Reshaping a minibinder against a DsrE family protein

The binder covers a patch of helices and loops on its target, a DsrE family protein, where hydrophobic side chains lie among polar and charged ones. All structures and outcomes described here are computed predictions that no experiment has verified.

Target sequence: MKYLSFIVIFLLFSFASEAQVSKHRVVWDLSSADTTVQGAVFRQINNARTEIPDLDIEVVFHGQAVFAVMKDSTQFASRIKIAKEKGVTLAVCNNSLRRLKIDPSQVSPMATVVPSAVAELIKKQTEGWSYLKASH

Starting binder: QDEEEQEQLMARAMLQFQKMMKRRRQQRKLLRRQQGVGADEEEAAEDAEEAADAQQEKRFYQLLQRRLQQ

Predicted starting complex, target first:
Amino acid sequence: MKYLSFIVIFLLFSFASEAQVSKHRVVWDLSSADTTVQGAVFRQINNARTEIPDLDIEVVFHGQAVFAVMKDSTQFASRIKIAKEKGVTLAVCNNSLRRLKIDPSQVSPMATVVPSAVAELIKKQTEGWSYLKASH
Amino acid sequence: QDEEEQEQLMARAMLQFQKMMKRRRQQRKLLRRQQGVGADEEEAAEDAEEAADAQQEKRFYQLLQRRLQQ
């Protein structure tokens, strides 16, 4: 009886500890104008969340990848909405918008405009986020 | 200087192309709604369209890049 109670308490403690904290965080560096690369990032997010359900995710759009998050024209409106609803942070580089003469008001309301993609990527990596470069 | 101007021309053209592609997606969605397709069929159609539209946008970008560099 006494040892059975300790075993049950230990098992409950172990389950609570395992579920308590997500240790995985990733920032995607997305600068490609290639829409197939942009689309692949959304699929990779889904794949990663299947294997790491509590994964914290940020995608940093910069360079000509900012076309992926234009509110009135994006081909990824459904993907953006789903990602935002699932807690993905969609960050858009203001320096890239300025260079391309794109007004920040044209960006999807599901995204957050940040001053600099480089600075955002540096800060996330300094905070211990894993870094993935979107490629192809 | 000249590269920045080319990037801005590319951005303007890409935004116009994206608007055209959005109108086409909206028209296809209206047609499916008039035909009474279910939610699962609508989602599958939108997924297939997304992949196809991404390829068209990629090709258009490559064409613009080639034309503007001449």
């Amino acid at each position: 009886m006494k040892y059975l109670s300790f075993i049950v308490i230990f098992l409950l403690f172990s389950f609570a500890s395992e579920a308590q904290v997500s240790k995985h965080r990733v920032v995607w560096d997305l600068s490609s104008a290639d829409t197939t690369v942009q689309g692949a990032v959304f699929r990779q997010i889904n794949n990663a969340r299947t294997e790491i359900p509590d994964l914290d995710i940020e995608v940093v759009f910069h360079g000509q990848a900012v076309f992926a998050v234009m509110k009135d024209s994006t081909q990824f409106a459904s993907r953006i909405k789903i990602a935002k609803e699932k807690g993905v942070t969609l960050a858009v580089c203001n320096n890239s918008l300025r260079r391309l003469k794109i007004d920040p008001s044209q960006v999807s309301p599901m995204a957050t405009v940040v001053p600099s993609a480089v600075a955002e990527l540096i800060k996330k990596q300094t905070e211990g986020w894993s870094y993935l470069k979107a490629s192809h | 200087q000249d590269e920045e101007e080319q990037e801005q021309l590319m951005a303007r053209a890409m935004l116009q192309f994206q608007k055209m592609m959005k109108r086409r997606r909206q028209q296809r969605k209206l047609l499916r709604r008039q035909q009474g397709v279910g939610a699962d069929e609508e989602e599958a159609a939108e997924d297939a369209e997304e992949a196809a539209d991404a390829q068209q946008e990629k090709r258009f970008y490559q064409l613009l890049q080639r034309r503007l560099q001449q």

The binder's first helix crosses the target's Phe67, Met70 and Leu100, while its second reaches Asp34, Thr35 and Arg79. Each trial mutates the parent, the best design so far, and only mutations that improve on it are carried forward.

Adding Q18E and E50D to the binder is expected to make binding far weaker. The parent's Gln18, in the first helix, hydrogen bonds to the target's Ser73 and Phe67 backbone, while Glu50, in the second, forms a salt bridge with target Arg79. The variant cannot be placed reliably. Glutamate cannot donate hydrogen bonds as glutamine does, and aspartate has less reach, so either change could be responsible.

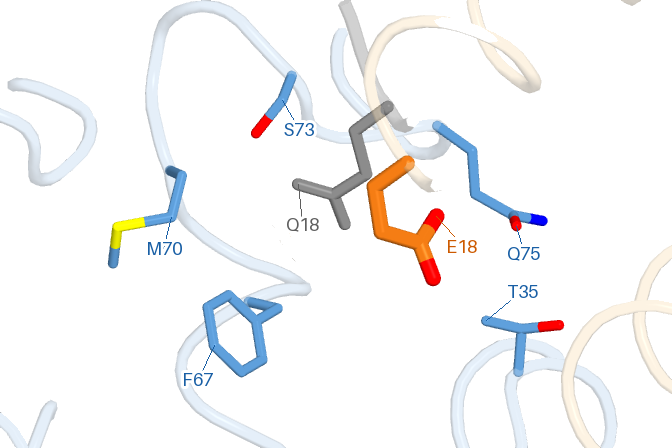
Q18E, with the old side chain gray, the new one orange, and target residues including Phe67 and Ser73 blue. These views use one predicted model apiece and draw its polar contacts as dashes; the description keeps to bonds found in a majority of the models.

Computed for E4D with Q55L: essentially unaltered binding. The binder's Glu4 only grazes target Arg99, and Asp4 makes no lasting contact. Gln55 brushes target Thr36, and Leu55 brushes Thr35 instead. Both positions seem peripheral, although binder Lys58 loses its backbone hydrogen bond to Thr35.

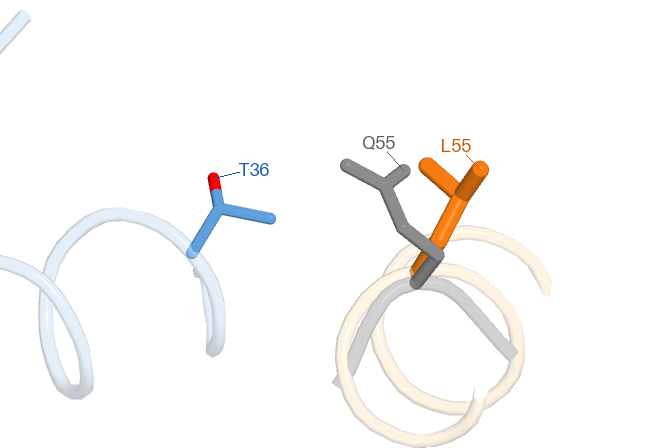
Q55L beside the target's Thr36.

The variant with E7K and Q18F is set against the parent, and its predicted binding is inferior. Lysine puts a positive charge where the binder's Glu7 pairs with target Arg99, and phenylalanine replaces the hydrogen bonding Gln18 with a rigid ring. Repulsion and crowding are plausible, but no dependable structure emerges to show either.

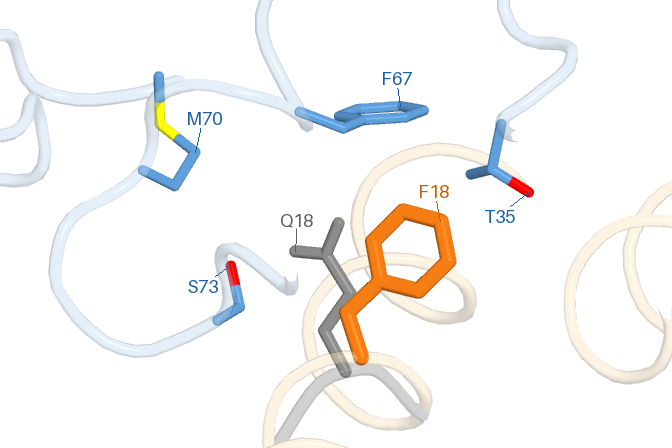
Q18F near the target's Phe67, Met70 and Ser73.

Predicted affinity after L15N and E50L: greatly reduced. The parent's Leu15 nestles against the target's Phe67, Met70 and Ile102, a greasy setting that probably suits polar asparagine poorly. Leucine at binder position 50 also cannot form the salt bridge to target Arg79. The new contacts are uncertain.

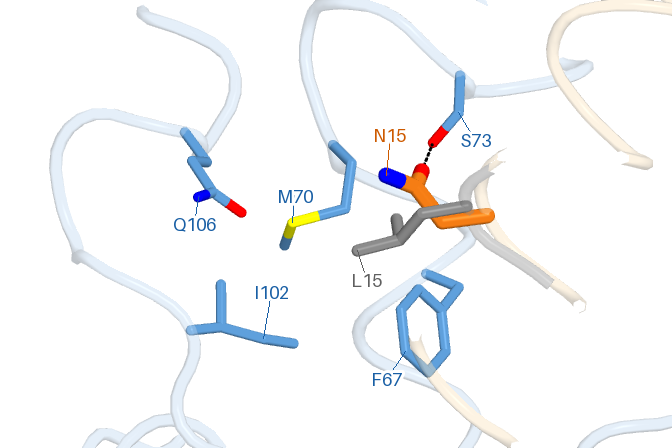
L15N among the target's Phe67, Met70 and Ile102.

Adding Y61F should leave modelled binding about the same. In the binder's second helix, Tyr61 rests against the target's Ala33 and Gln64 and hydrogen bonds to the latter. Phenylalanine keeps the packing without the bond, suggesting that the hydroxyl contributes little.

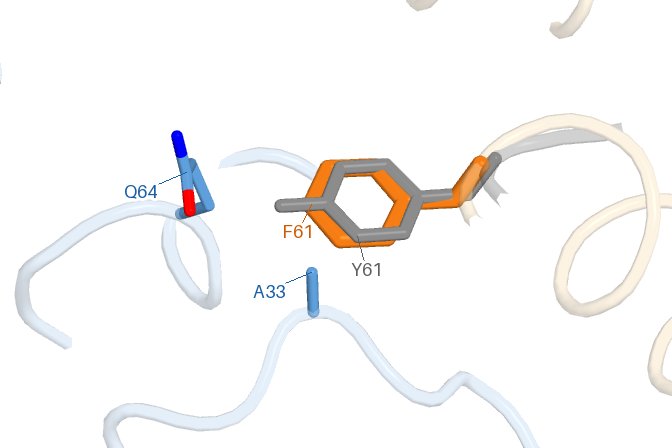
Y61F beside the target's Ala33 and Gln64.

Computed for E57M with K58G: weaker binding. The parent's Glu57 hydrogen bonds to target Gln75, and its Lys58 pairs with target Asp34. The variant finds no clear position. Glycine removes that charge pairing and tends to loosen helices, though its effect cannot be separated from methionine's.

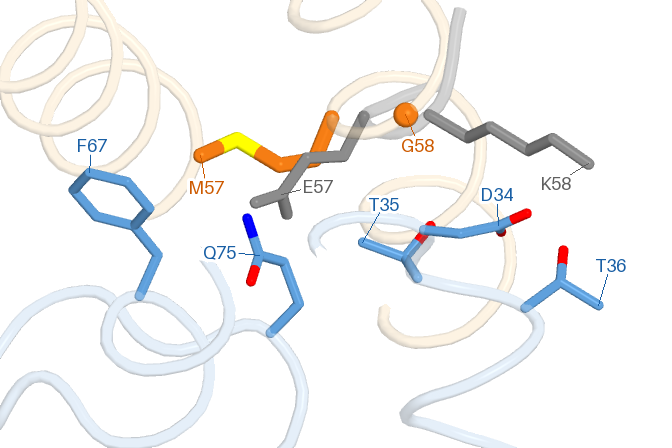
E57M and K58G near the target's Asp34, Thr35 and Gln75.

Set against the parent, the variant with L15M and K58R is predicted to bind far less well. Methionine keeps binder position 15 hydrophobic, as suits the target's Met70 and Ile102, and arginine keeps the positive charge that complements target Asp34. With no trustworthy model of the variant complex, the contacts do not explain so large a loss.

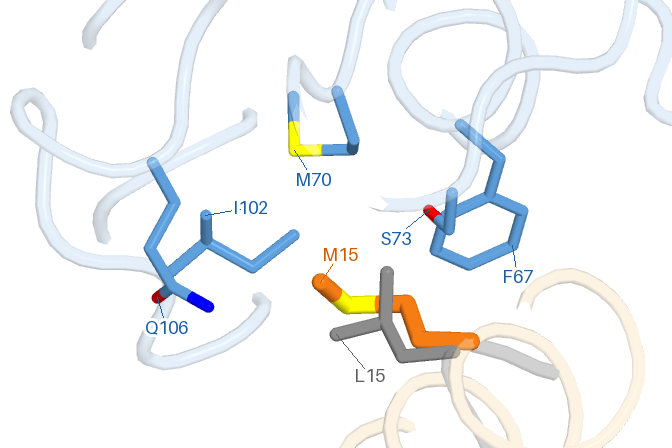
L15M among the target's Phe67, Met70 and Ile102.

Predicted affinity after Q18M: improved. The binder's Met18 gives up glutamine's hydrogen bonds but still lies against the target's Phe67 and Ser73. A flexible, nonpolar chain may be cheaper to bury beside the aromatic ring. Elsewhere, binder Glu7 gains contacts with target Gln64 and Leu100, while binder Lys22 shifts its hydrogen bond from the backbone of target Asp72 to that of Lys71. This variant becomes the parent.

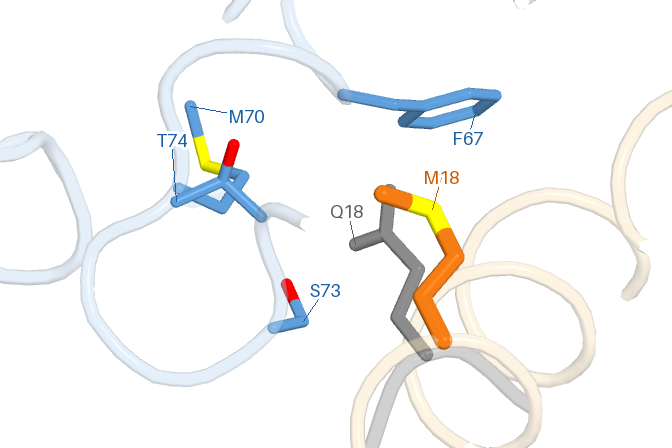
Q18M beside the target's Phe67, Met70 and Ser73.

Adding Q8E is expected to make binding much weaker. In the binder's first helix, Gln8 hydrogen bonds to the backbone of target Arg99 and touches Leu100 and Lys101. Glu8 keeps only the Lys101 contact, probably because a carboxylate cannot donate to a backbone carbonyl. Binder Glu7 also loses its bond to target Gln64, and a new salt bridge from binder Glu4 to Lys101 does not compensate.

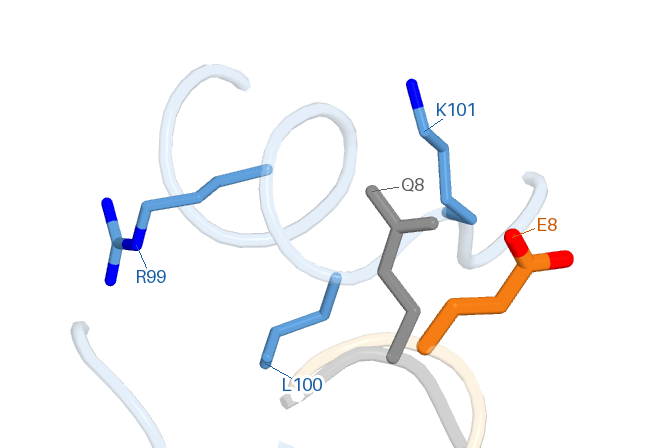
Q8E beside the target's Arg99, Leu100 and Lys101.

Computed for M14E with L15F: much weaker binding. The parent's Met14 and Leu15 lie at the hydrophobic patch around target Phe67. Burying a charge there could be costly, as could fitting in a larger ring, but the variant's placement is too uncertain to tell.

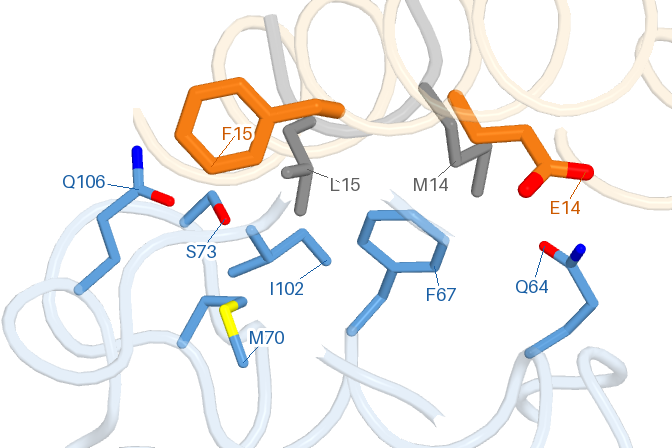
M14E and L15F near the target's Phe67, Met70 and Ile102.

The variant with K22A and D47L is set against the parent, and its predicted binding is superior. The binder's Ala22 loses lysine's bond to the target's Lys71 backbone but stays against Ser73. Its Leu47 leans on target Arg79, which aspartate scarcely reaches, perhaps using the arginine's nonpolar stem. Hydrogen bonds also form from binder Arg25 and Ala54 to target Thr74 and Gln75, respectively. Both mutations are kept, their separate shares unknown.

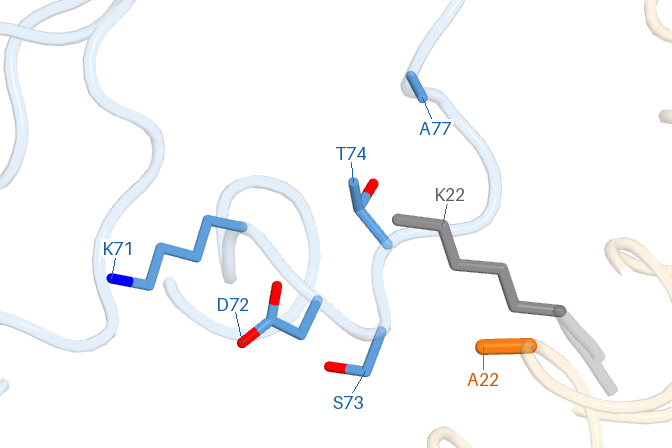
K22A beside the target's Lys71, Asp72 and Ser73.

Predicted affinity after Q55L alone: about unchanged. The binder's Gln55 skims target Thr36, and leucine only skims Thr35 and Thr36, apparently burying too little surface to matter.

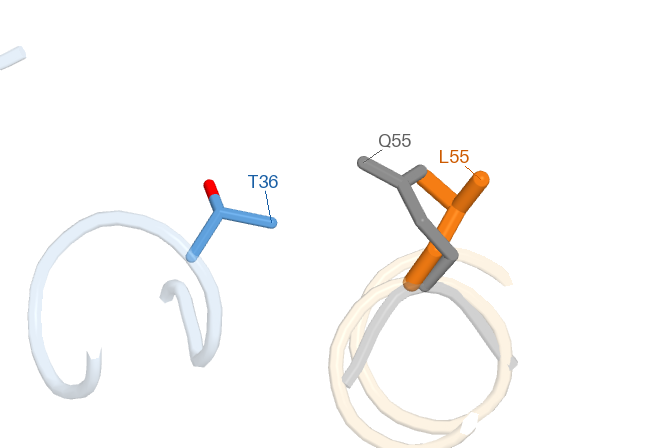
Q55L next to the target's Thr36.

Adding A11K and E50D should make modelled binding far weaker. The parent's small Ala11 fits against the target's Phe67 and Leu100, where lysine may find no room. Its Glu50 meets target Phe76 and Arg79, which aspartate may struggle to reach. No reliable arrangement is found to distinguish these explanations.

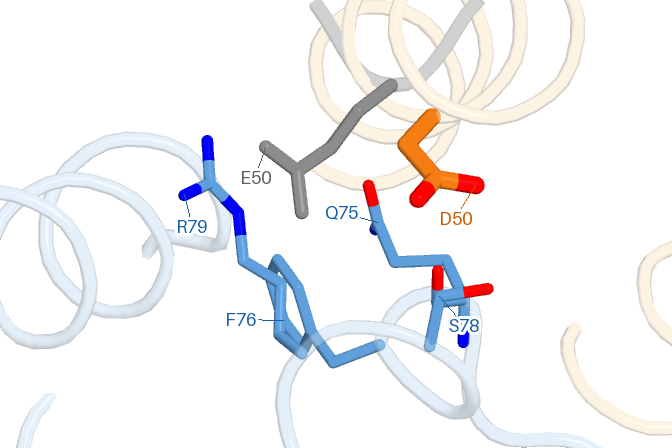
E50D, overlaid on the parent's pose, near the target's Phe76, Ser78 and Arg79.

Computed for M18T with A54N: far weaker binding. Short, branched threonine may miss the target's Phe67 and Ser73, which binder Met18 covers. The binder's Ala54 sits close enough to target Thr35 and Gln75 to bond through its backbone, so asparagine could crowd them. The variant's own contacts remain unresolved.

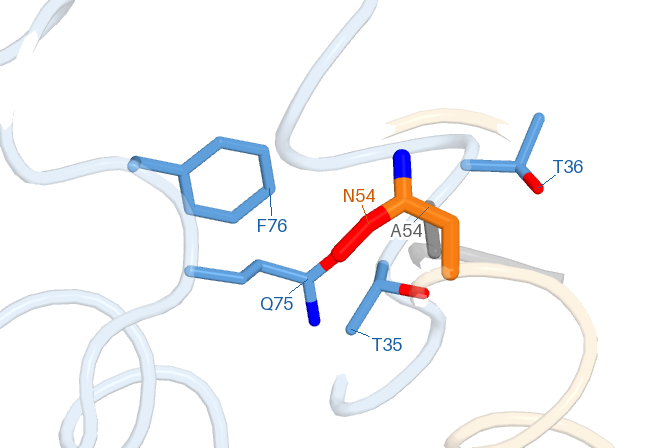
A54N near the target's Thr35, Thr36 and Gln75.

Set against the parent, the variant with E46T and Y61H shows far superior predicted binding. The binder's Thr46 only brushes target Ser78, to which glutamate hydrogen bonds. Its His61 retains tyrosine's contact with target Ala33 and bond to Gln64, using a smaller ring. Binder Glu7 and Arg25 gain hydrogen bonds to target Gln64 and Gln75, respectively, while binder Glu50 leaves Arg79 for Gln75. These shifts do not clearly explain the size of the gain, and both mutations pass into the parent.

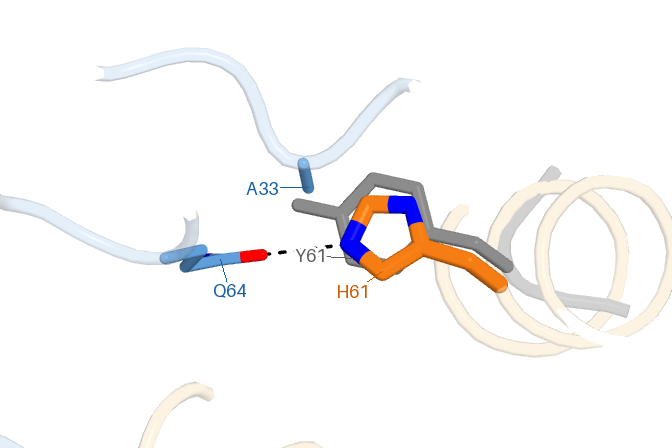
Y61H beside the target's Ala33 and Gln64.

Predicted affinity after Q8R and R25V: sharply reduced. The parent's Gln8 bonds to the backbone of target Arg99, and its Arg25 to the target loop at Thr74 and Gln75. The variant has no convincing placement. Arginine may be repelled by the target's Arg99 and Lys101, and valine's side chain cannot hydrogen bond to the loop.

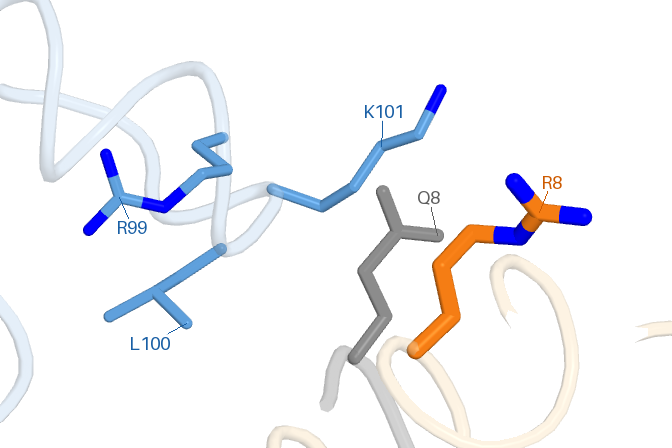
Q8R, overlaid on the parent's pose, near the target's Arg99, Leu100 and Lys101.

Adding M10L and E57V is expected to make binding tighter. The binder's Leu10 keeps methionine's contact with target Phe67 but not with Gln64. Its Val57 touches target Thr35, as glutamate does, and also Gln75. That glutamine gains packing from binder Met18 and loses its bond to binder Arg25, so more nonpolar cover may underlie the gain. The mutations are kept together.

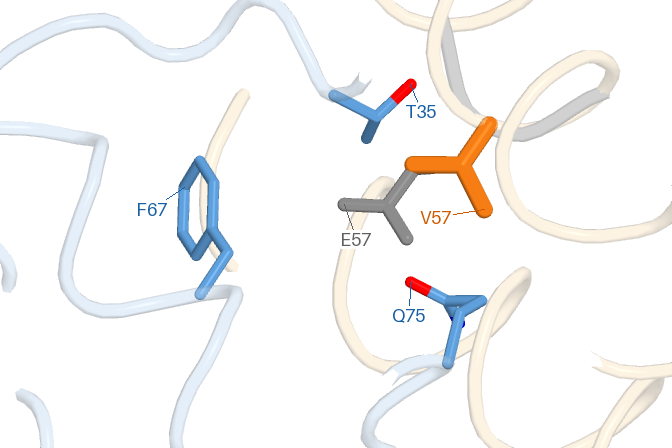
E57V near the target's Thr35, Phe67 and Gln75.

The best design carries M10L, Q18M, K22A, E46T, D47L, E57V and Y61H, and is predicted to bind far better than the starting binder.

Final sequence: QDEEEQEQLLARAMLQFMKMMARRRQQRKLLRRQQGVGADEEEAATLAEEAADAQQVKRFHQLLQRRLQQ

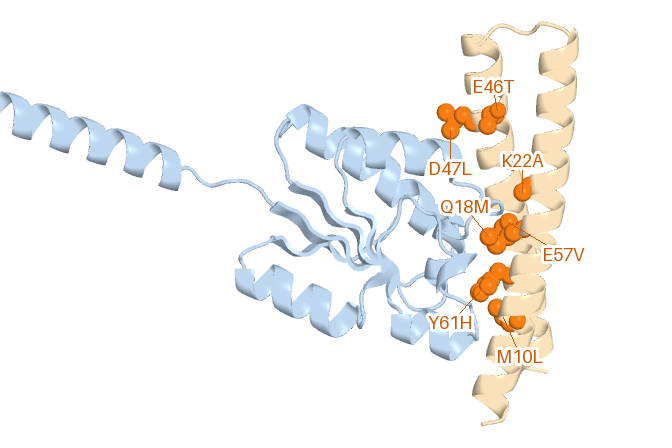
The final complex, with the target pale blue, the binder pale orange and the mutated side chains as orange spheres.

Against this target, the predictions favor a nonpolar face on the binder's first helix: Leu10, a small Ala11, Met14 and Met18 around target Phe67, with Leu15 against target Met70 and Ile102. Methionine at 18 is the only gain traced to a single mutation. Beside this face, they favor an acidic Glu7 and a neutral, hydrogen bond donating Gln8 toward target Arg99.

On the second helix, they favor nonpolar Leu47 against target Arg79, compact Ala54 and Val57 against target Thr35 and Gln75, Lys58 opposite target Asp34, and a ring at 61 beside target Ala33, with histidine faring best in the company of Thr46. Binder position 55 accepts glutamine or leucine. The clearest thing to avoid is glutamate at binder position 8. Charges in the nonpolar face and replacements of Leu15, Glu50 or Lys58 also look unfavorable, though that evidence comes only from paired mutations.